# Tuning a minibinder against a Bacteriovorax methyltransferase domain

A surface that mixes greasy side chains with charged ones poses a chemical problem: a binder must cover the former without stripping water from the latter and leaving them unpartnered. Here that surface belongs to a methyltransferase domain protein from Bacteriovorax sp. DB6_IX, and the binder has 64 residues.

Target sequence: MDQRFDIFVDSHLLHCLGSLKSVQEYLLKLKSVARPGARIIIETMVISKGLLKSDSMCRDDGYIIKDLLGVGRRIIFDGRFIENLVLKLGFRIDYLNFPVGAKFVLDGKRVESLESDPDVIQLILRIP

Starting binder: MSDEEIRDLAEKILDDLLDKGLITEKYYKEKGERLANLLVIALSSDSAKERAKNFKDRVAFFYQ

Folding the sequences together gives this model.
Amino acid sequence: MDQRFDIFVDSHLLHCLGSLKSVQEYLLKLKSVARPGARIIIETMVISKGLLKSDSMCRDDGYIIKDLLGVGRRIIFDGRFIENLVLKLGFRIDYLNFPVGAKFVLDGKRVESLESDPDVIQLILRIP
Amino acid sequence: MSDEEIRDLAEKILDDLLDKGLITEKYYKEKGERLANLLVIALSSDSAKERAKNFKDRVAFFYQ
């Protein structure tokens, strides 16, 4: 069954993959099933200033792993790290944006965001 | 293709996702405009030949 696509939309799945290896395998899998010139639209978590201040572990690895009890793991990238990662994997970046004031609420029982919650990055990748 | 025509194409892709049940009405109402804006950006870099493609069944959607 041929499942070749011209546009992929990843709305909040990437940060649920829970490890750098899983993210890399996922992105390479999308590349392998895409038609030439396909786009990948991604909206995912990135480290915010507030998160950086509250989590001393995140600065050396370029990402952090949060294990949200009863929900699952989240991988939260430094914005520069994920930008470099997708370039290293052979994607072109057609669009990169950090929407002002946009956040993900990590605690599923909470409505209002905190400064310590992750920010949002939007990417549109091109497969050359 | 004009900016209006590109926006119309982006909205037709979004409507197709809704019709196929790939996104919910809640998602459409809350996030649809933001997704449409991203689709416009992606489509604006295409040639006229690429934009003439039928995108039905050529869009994969993953959300959580």
């Amino acid at each position: 069954m041929d499942q070749r696509f011209d546009i992929f939309v990843d709305s909040h799945l990437l940060h649920c993959l829970g490890s750098l290896k899983s993210v890399q395998e996922y992105l390479l899998k999308l590349k392998s099933v895409a038609r030439p010139g396909a786009r990948i639209i991604i909206e995912t978590m990135v480290i915010s200033k507030g998160l950086l201040k509250s989590d001393s572990m995140c600065r050396d690895d370029g990402y952090i792993i949060k294990d949200l009890l009863g929900v699952g793991r989240r991988i939260i990238f430094d914005g520069r790290f994920i930008e470099n990662l997708v370039l290293k994997l052979g994607f072109r970046i057609d669009y990169l944006n950090f929407p002002v004031g946009a956040k993900f609420v990590l605690d599923g029982k909470r409505v209002e965001s905190l400064e310590s919650d992750p920010d949002v990055i939007q990417l549109i990748l091109r497969i050359p | 293709m004009s900016d209006e025509e590109i926006r119309d194409l982006a909205e037709k892709i979004l409507d197709d996702l809704l019709d196929k049940g790939l996104i919910t009405e809640k998602y459409y109402k809350e996030k649809g405009e933001r997704l449409a804006n991203l689709l416009v950006i992606a489509l604006s870099s295409d040639s006229a030949k690429e934009r003439a493609k039928n995108f039905k069944d050529r869009v994969a959607f993953f959300y959580q």

Every structure and outcome here is a computed view of the interface, not a laboratory measurement. Each mutant is compared with the parent sequence, the best design so far. The starting binder cannot be placed reliably on the target.

## The second helix

If Leu39 to Val and Ala42 to Val are engineered into this binder's second helix, the target is predicted to find it a looser partner. Neither version docks reliably, so contacts offer no explanation, although valine generally suits helices poorly. The parent sequence stays.

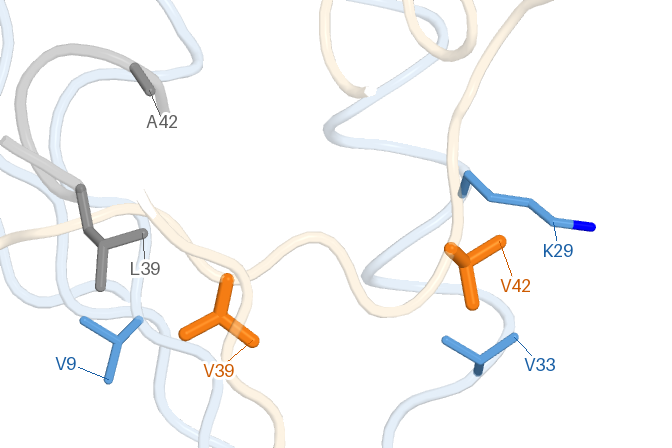
Leu39 to Val and Ala42 to Val, with the old binder laid onto the new pose, show old side chains in gray, new ones in orange, and target Val9, Lys29 and Val33 in blue. Dashes in these pictures mark polar contacts in a single prediction; the text goes by what most predictions agree on, which may be fewer bonds.

The model says Lys31 to Arg with Leu35 to Ile strengthens the interface. A defined pose emerges: Arg31 hydrogen-bonds to target Ser11 and His12, while Ile35 rests on target Val9. Arginine's broad, donor-rich tip plausibly suits this polar loop, but either mutation could be responsible. Both enter the parent sequence.

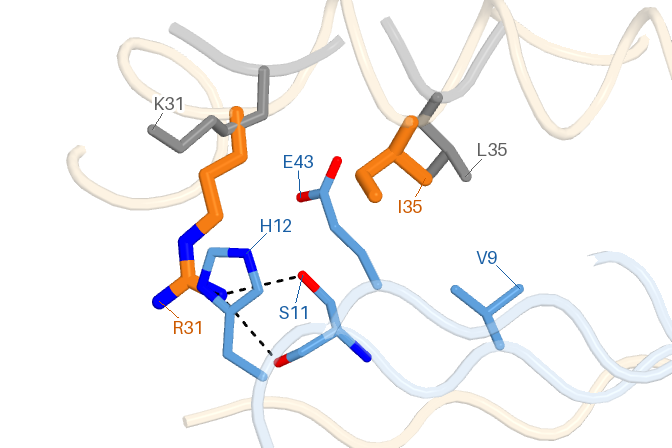
Lys31 to Arg and Leu35 to Ile appear with target Val9, Ser11, His12 and Glu43.

## The strand and the arginine patch

In silico, the affinity of the mutant combining Ile41 to Val, Ala60 to Gly and Phe61 to Tyr declines sharply. In the parent sequence, Ile41 covers target Tyr95 and Ile124, Ala60 pairs its backbone with target Ile7 and Val9, and Phe61 lies against that same Val9. The mutant has no dependable pose and is dropped. Glycine may loosen the strand, though no single cause is isolated.

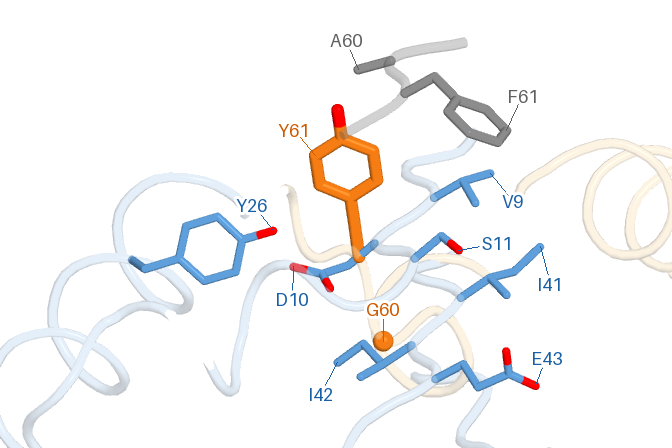
Ala60 to Gly and Phe61 to Tyr are laid onto the earlier pose near target Val9, Asp10 and Ser11.

Carrying Ser45 to Asp, the binder forms a predicted interaction that roughly matches that of the parent sequence. This loop position trades a hydrogen bond to target Arg39 for salt bridges with target Arg39 and Arg126. The cost of pulling charges from water may cancel the gain. Ser45 stays for now.

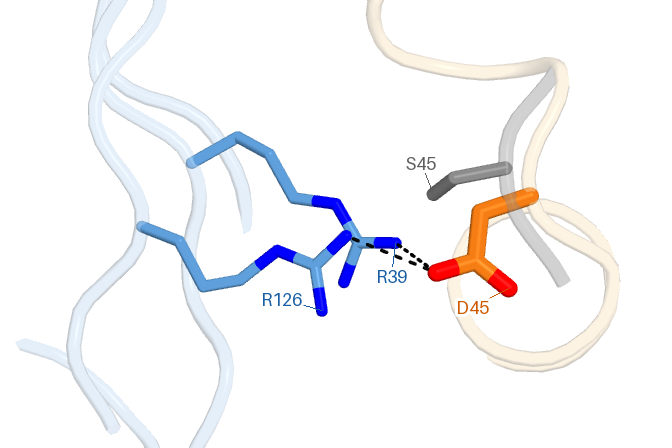
Ser45 to Asp is shown with target Arg39 and Arg126.

On a quick computational pass, Tyr27 to Phe with Ala60 to Ile seems to help binding. In the second helix, Phe27 still touches target Ser11 but gives up tyrosine's hydrogen bond. Ile60 keeps the backbone pairing and the contacts with target Phe5 and Phe8, and binder Leu38 newly reaches target Glu43. Isoleucine favors strands and offers more greasy surface, which may contribute. Both mutations are kept.

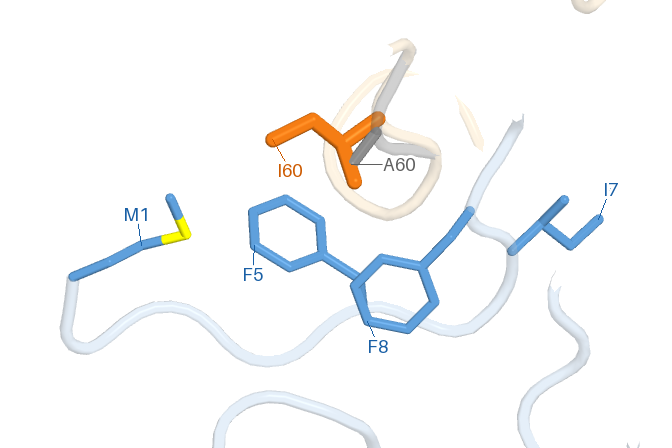
Ala60 to Ile is shown with target Phe5, Ile7 and Phe8.

Ile41 to Leu with Arg58 to Met appears, in the prediction, to compromise binding severely. The pose becomes uncertain, and with it Ile41's cover of target Tyr95 and Ile124. Arg58, just before the binder's strand, makes a salt bridge to target Asp6 that methionine cannot replace. Either change may matter, and neither is kept.

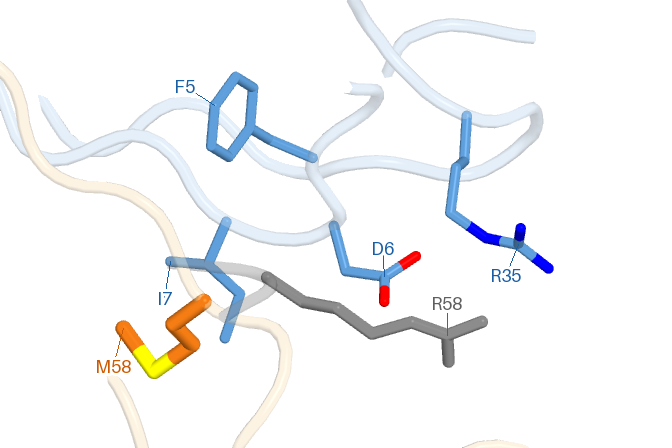
Arg58 to Met is laid onto the earlier pose beside target Phe5, Asp6, Ile7 and Arg35.

If Arg31 to Lys and Phe62 to Tyr are introduced, the target is expected to find the binder a far looser partner. Docking turns unreliable. Lysine may not reproduce Arg31's bonds to target Ser11 and His12, while tyrosine brings a hydroxyl to where Phe62 meets greasy target Leu13 and Leu30. The parent sequence stands.

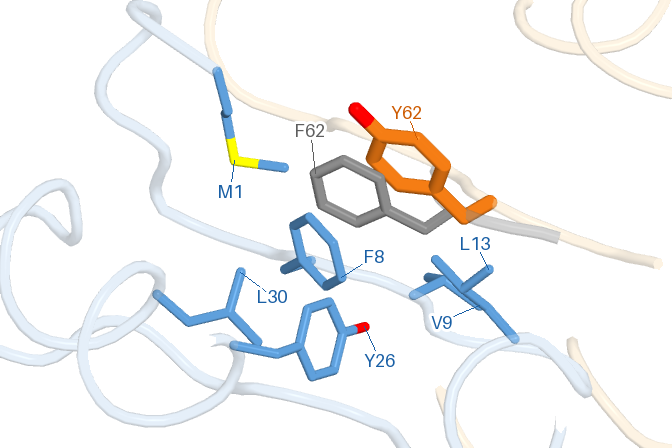
Phe62 to Tyr is shown among target Phe8, Leu13, Tyr26 and Leu30.

The model says Arg34 to Tyr with Val59 to Tyr greatly weakens the interface. No clear pose survives. Tyrosine cannot replace the salt bridge from Arg34, in the second helix, to target Glu43, and it may be too bulky where Val59 touches target Ile7. Both are discarded.

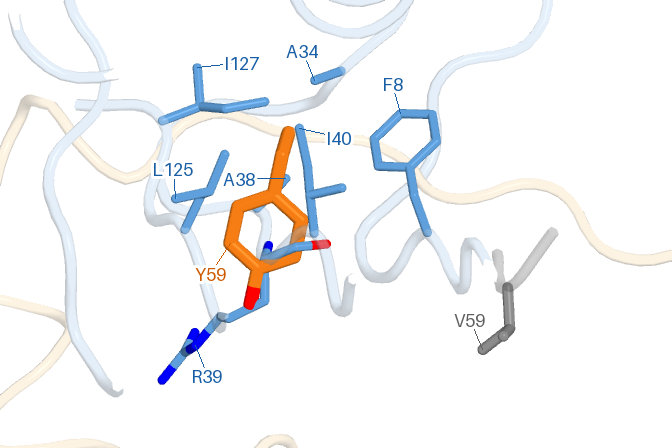
Val59 to Tyr is laid onto the earlier pose near target Phe8, Arg39 and Ile40.

## The rim and the outer helices

In silico, combining Lys29 to Asn, Ser45 to Asp and Gln64 to Asn improves affinity. The contacts do not reveal why. Position 29 has no steady partner, and Asp45 here loses serine's bond to target Arg39 without forming another. Terminal Asn64, like glutamine, bonds to the backbone of target Ser11 and touches target Leu13 and Cys16. All three carry forward.

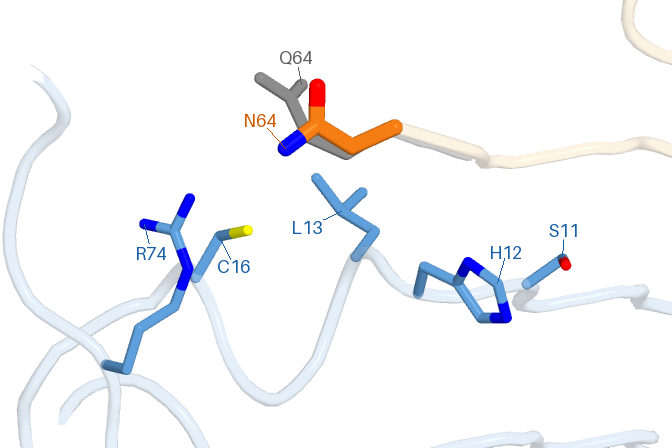
Gln64 to Asn is shown with target Ser11, Leu13 and Cys16.

Carrying Asp19 to Glu, Leu22 to Lys and Arg51 to Glu, the binder forms a stronger predicted interaction. Positions 19 and 22 stay clear of the target. In the third helix, replacing Arg51 sacrifices a hydrogen bond to target Gly37 but removes a positive charge near target Arg39, possibly easing repulsion. Binder Ser47 and Arg58 gain contacts with target Arg126 and Phe5, respectively, while binder Leu43 leaves target Ile7. This mutant becomes the parent sequence.

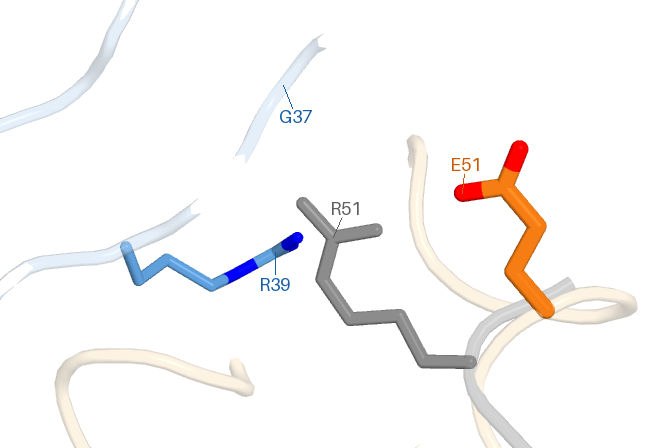
Arg51 to Glu is shown with target Gly37 and Arg39.

At a computational glance, Leu14 to Ile with Lys56 to Leu seems to hurt binding. These positions, in the first and third helices, make no steady target contact before or after, so any effect may act through the binder's fold. Both are dropped.

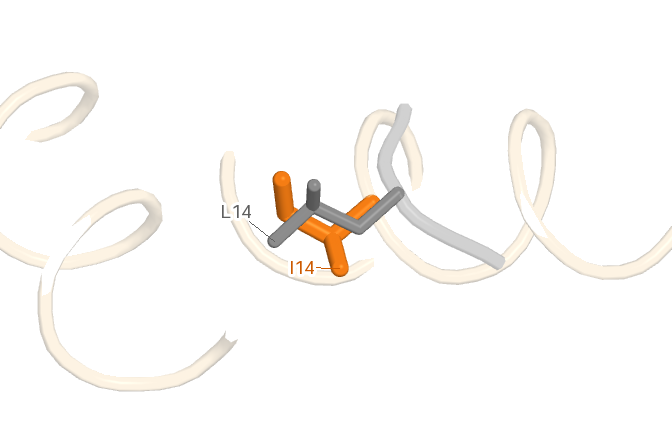
Leu14 to Ile is shown with no target residue close enough to draw.

## Where helix and strand meet the target

As modelled, Ile41 to Leu, Arg58 to Ala and Phe62 to Val together appear to compromise binding heavily. Leu41 keeps target Tyr95 but loses target Ile124. Ala58 forfeits the salt bridge to target Asp6, whose backbone now pairs with binder Asp57. Val62 loses its strand pairing and no longer reaches target Leu13 or Leu30. With losses at every mutated position, blame cannot be divided, and the parent sequence stays.

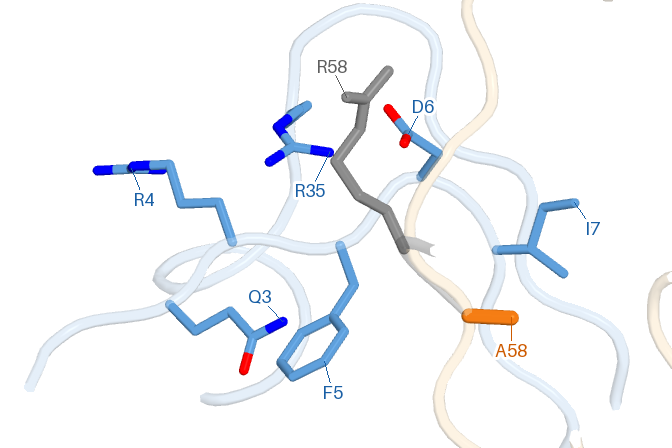
Arg58 to Ala is shown with target Phe5, Asp6, Ile7 and Arg35.

If Asp46 to Val is built into the loop after the second helix, the target is predicted to find the binder a tighter partner. Aspartate has no steady contact, and valine only grazes target Arg39. Binder Leu43 now leans on that arginine, while binder Leu39 and Ser47 lose contacts with target Ile7 and Arg126, respectively. The loop may be settling differently. Val46 is kept.

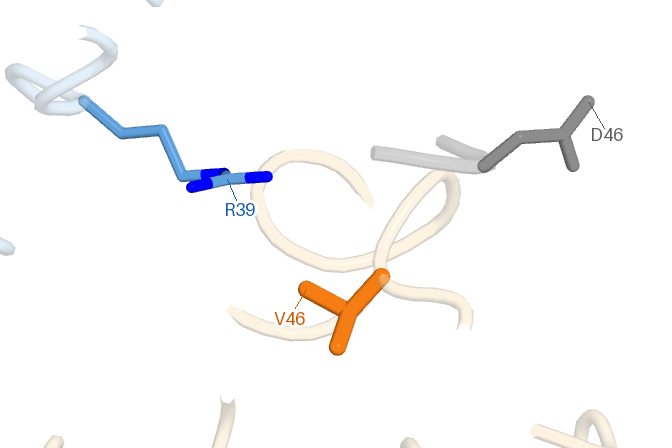
Asp46 to Val is shown beside target Arg39, with the old binder laid onto the new pose.

The model says Ile35 to Val, Ile41 to Thr and Phe62 to Leu together leave the interface about as strong. Val35 only brushes target Val9, but Thr41, branched like isoleucine, still covers target Tyr95 and Ile124. Leu62 preserves the strand pairing and shifts from target Leu13 and Leu30 to target Tyr26. Smaller side chains seem tolerable here, but none is adopted.

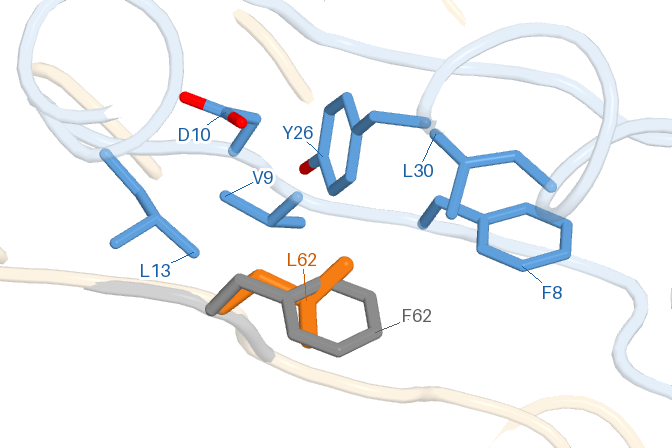
Phe62 to Leu is shown with target Leu13, Tyr26 and Leu30.

In silico, the mutant with Ala42 to Asp and Phe62 to Tyr declines steeply in affinity. Its placement becomes uncertain. Ala42 nestles against target Arg39, Ile41 and Ile124, where aspartate would probably bury a charge despite the nearby arginine. Tyr62 again adds a hydroxyl beside target leucines. Neither is kept.

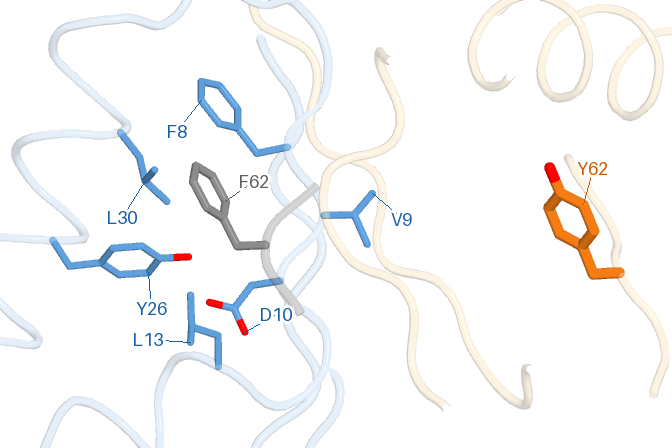
Phe62 to Tyr is laid onto the earlier pose near target Leu13, Tyr26 and Leu30.

Carrying Phe62 to Tyr alone, the binder forms a weaker predicted interaction. Backbone bonds to target Val9 and Ser11 persist, as does contact with target Leu13, but the ring trades target Leu30 for target Phe8. The hydroxyl apparently suits this greasy patch poorly. The milder decline suggests that Lys31 and Asp42 added harm of their own earlier. Phe62 stays.

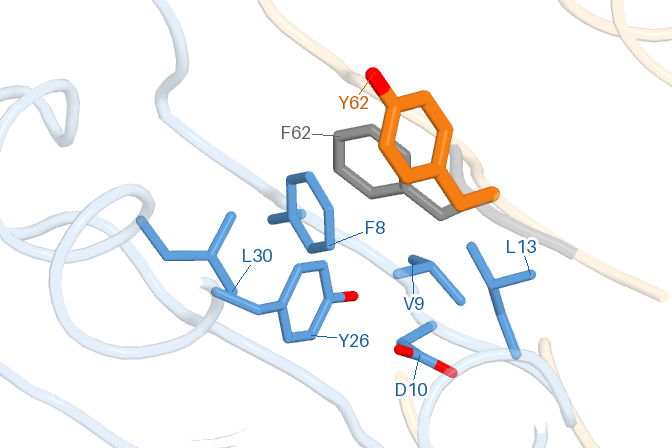
Phe62 to Tyr is shown among target Phe8, Leu13 and Leu30.

A quick prediction for Ala42 to Phe, Phe55 to Tyr and Asp57 to Phe suggests that they hurt binding badly. The pose shifts. Phe42 gains target Ile7 but loses target Ile124 and the backbone bond to target Arg39, perhaps through crowding. In the third helix, Tyr55 keeps target Asp6 and Ile7, while Phe57 swaps a bond to target Gln3 for contact with that Ile7. Binder Arg58 also loses its backbone pairing with target Asp6. The mutant is discarded.

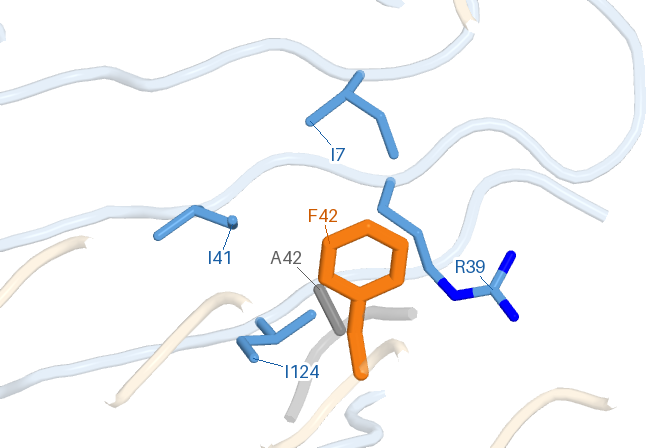
Ala42 to Phe is shown with target Ile7, Arg39, Ile41 and Ile124.

Ala48 to Ser with Val59 to Ile appears to boost computed binding. Loop position 48 remains without a steady partner, and Ile59 touches target Ile7 as valine does. Its extra carbon may fill the space better, though the contacts do not settle this. Both are kept.

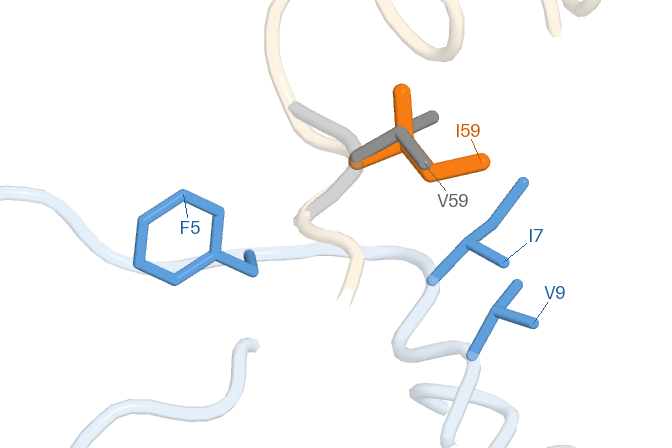
Val59 to Ile is shown with target Phe5, Ile7 and Val9.

## What this target wants

That mutant is the best overall, with a confidently modelled interface and far better predicted binding than the start.

Final binder: MSDEEIRDLAEKILDDLLEKGKITEKFYNERGERIANLLVIALSDVSSKEEAKNFKDRIIFFYN

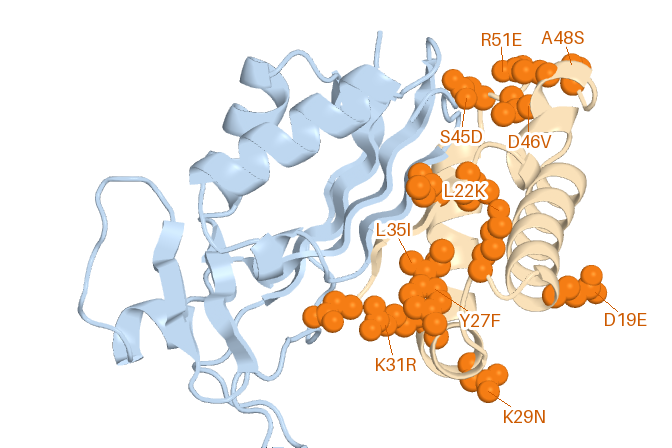
The final complex shows the target in pale blue, the binder in pale orange and side chains that differ from the start as orange spheres.

The predictions favor a binder whose residues 58 to 64 pair backbone to backbone with the target's Asp6 to Ser11 stretch. That segment works best with hydrophobic Ile59, Ile60, Phe61 and Phe62. The second helix adds greasy cover: Ile35 on target Val9, Leu38 and a branched residue at 41 on target Tyr95, and small Ala42 against target Ile41 and Ile124.

Around this core, the favored polar partners are Arg31 for target Ser11 and His12, Arg34 for target Glu43, and Arg58 for target Asp6. Binder Asp45 bridges target Arg39 and Arg126 in the final model, although alone it brings no predicted gain.

The clearest thing to avoid is tyrosine at binder position 62. On evidence from combined mutations only, the predictions also disfavor bulk or charge at 42, glycine at 60, tyrosine at 59, leucine at 41, and removal of the arginines at 31, 34 and 58.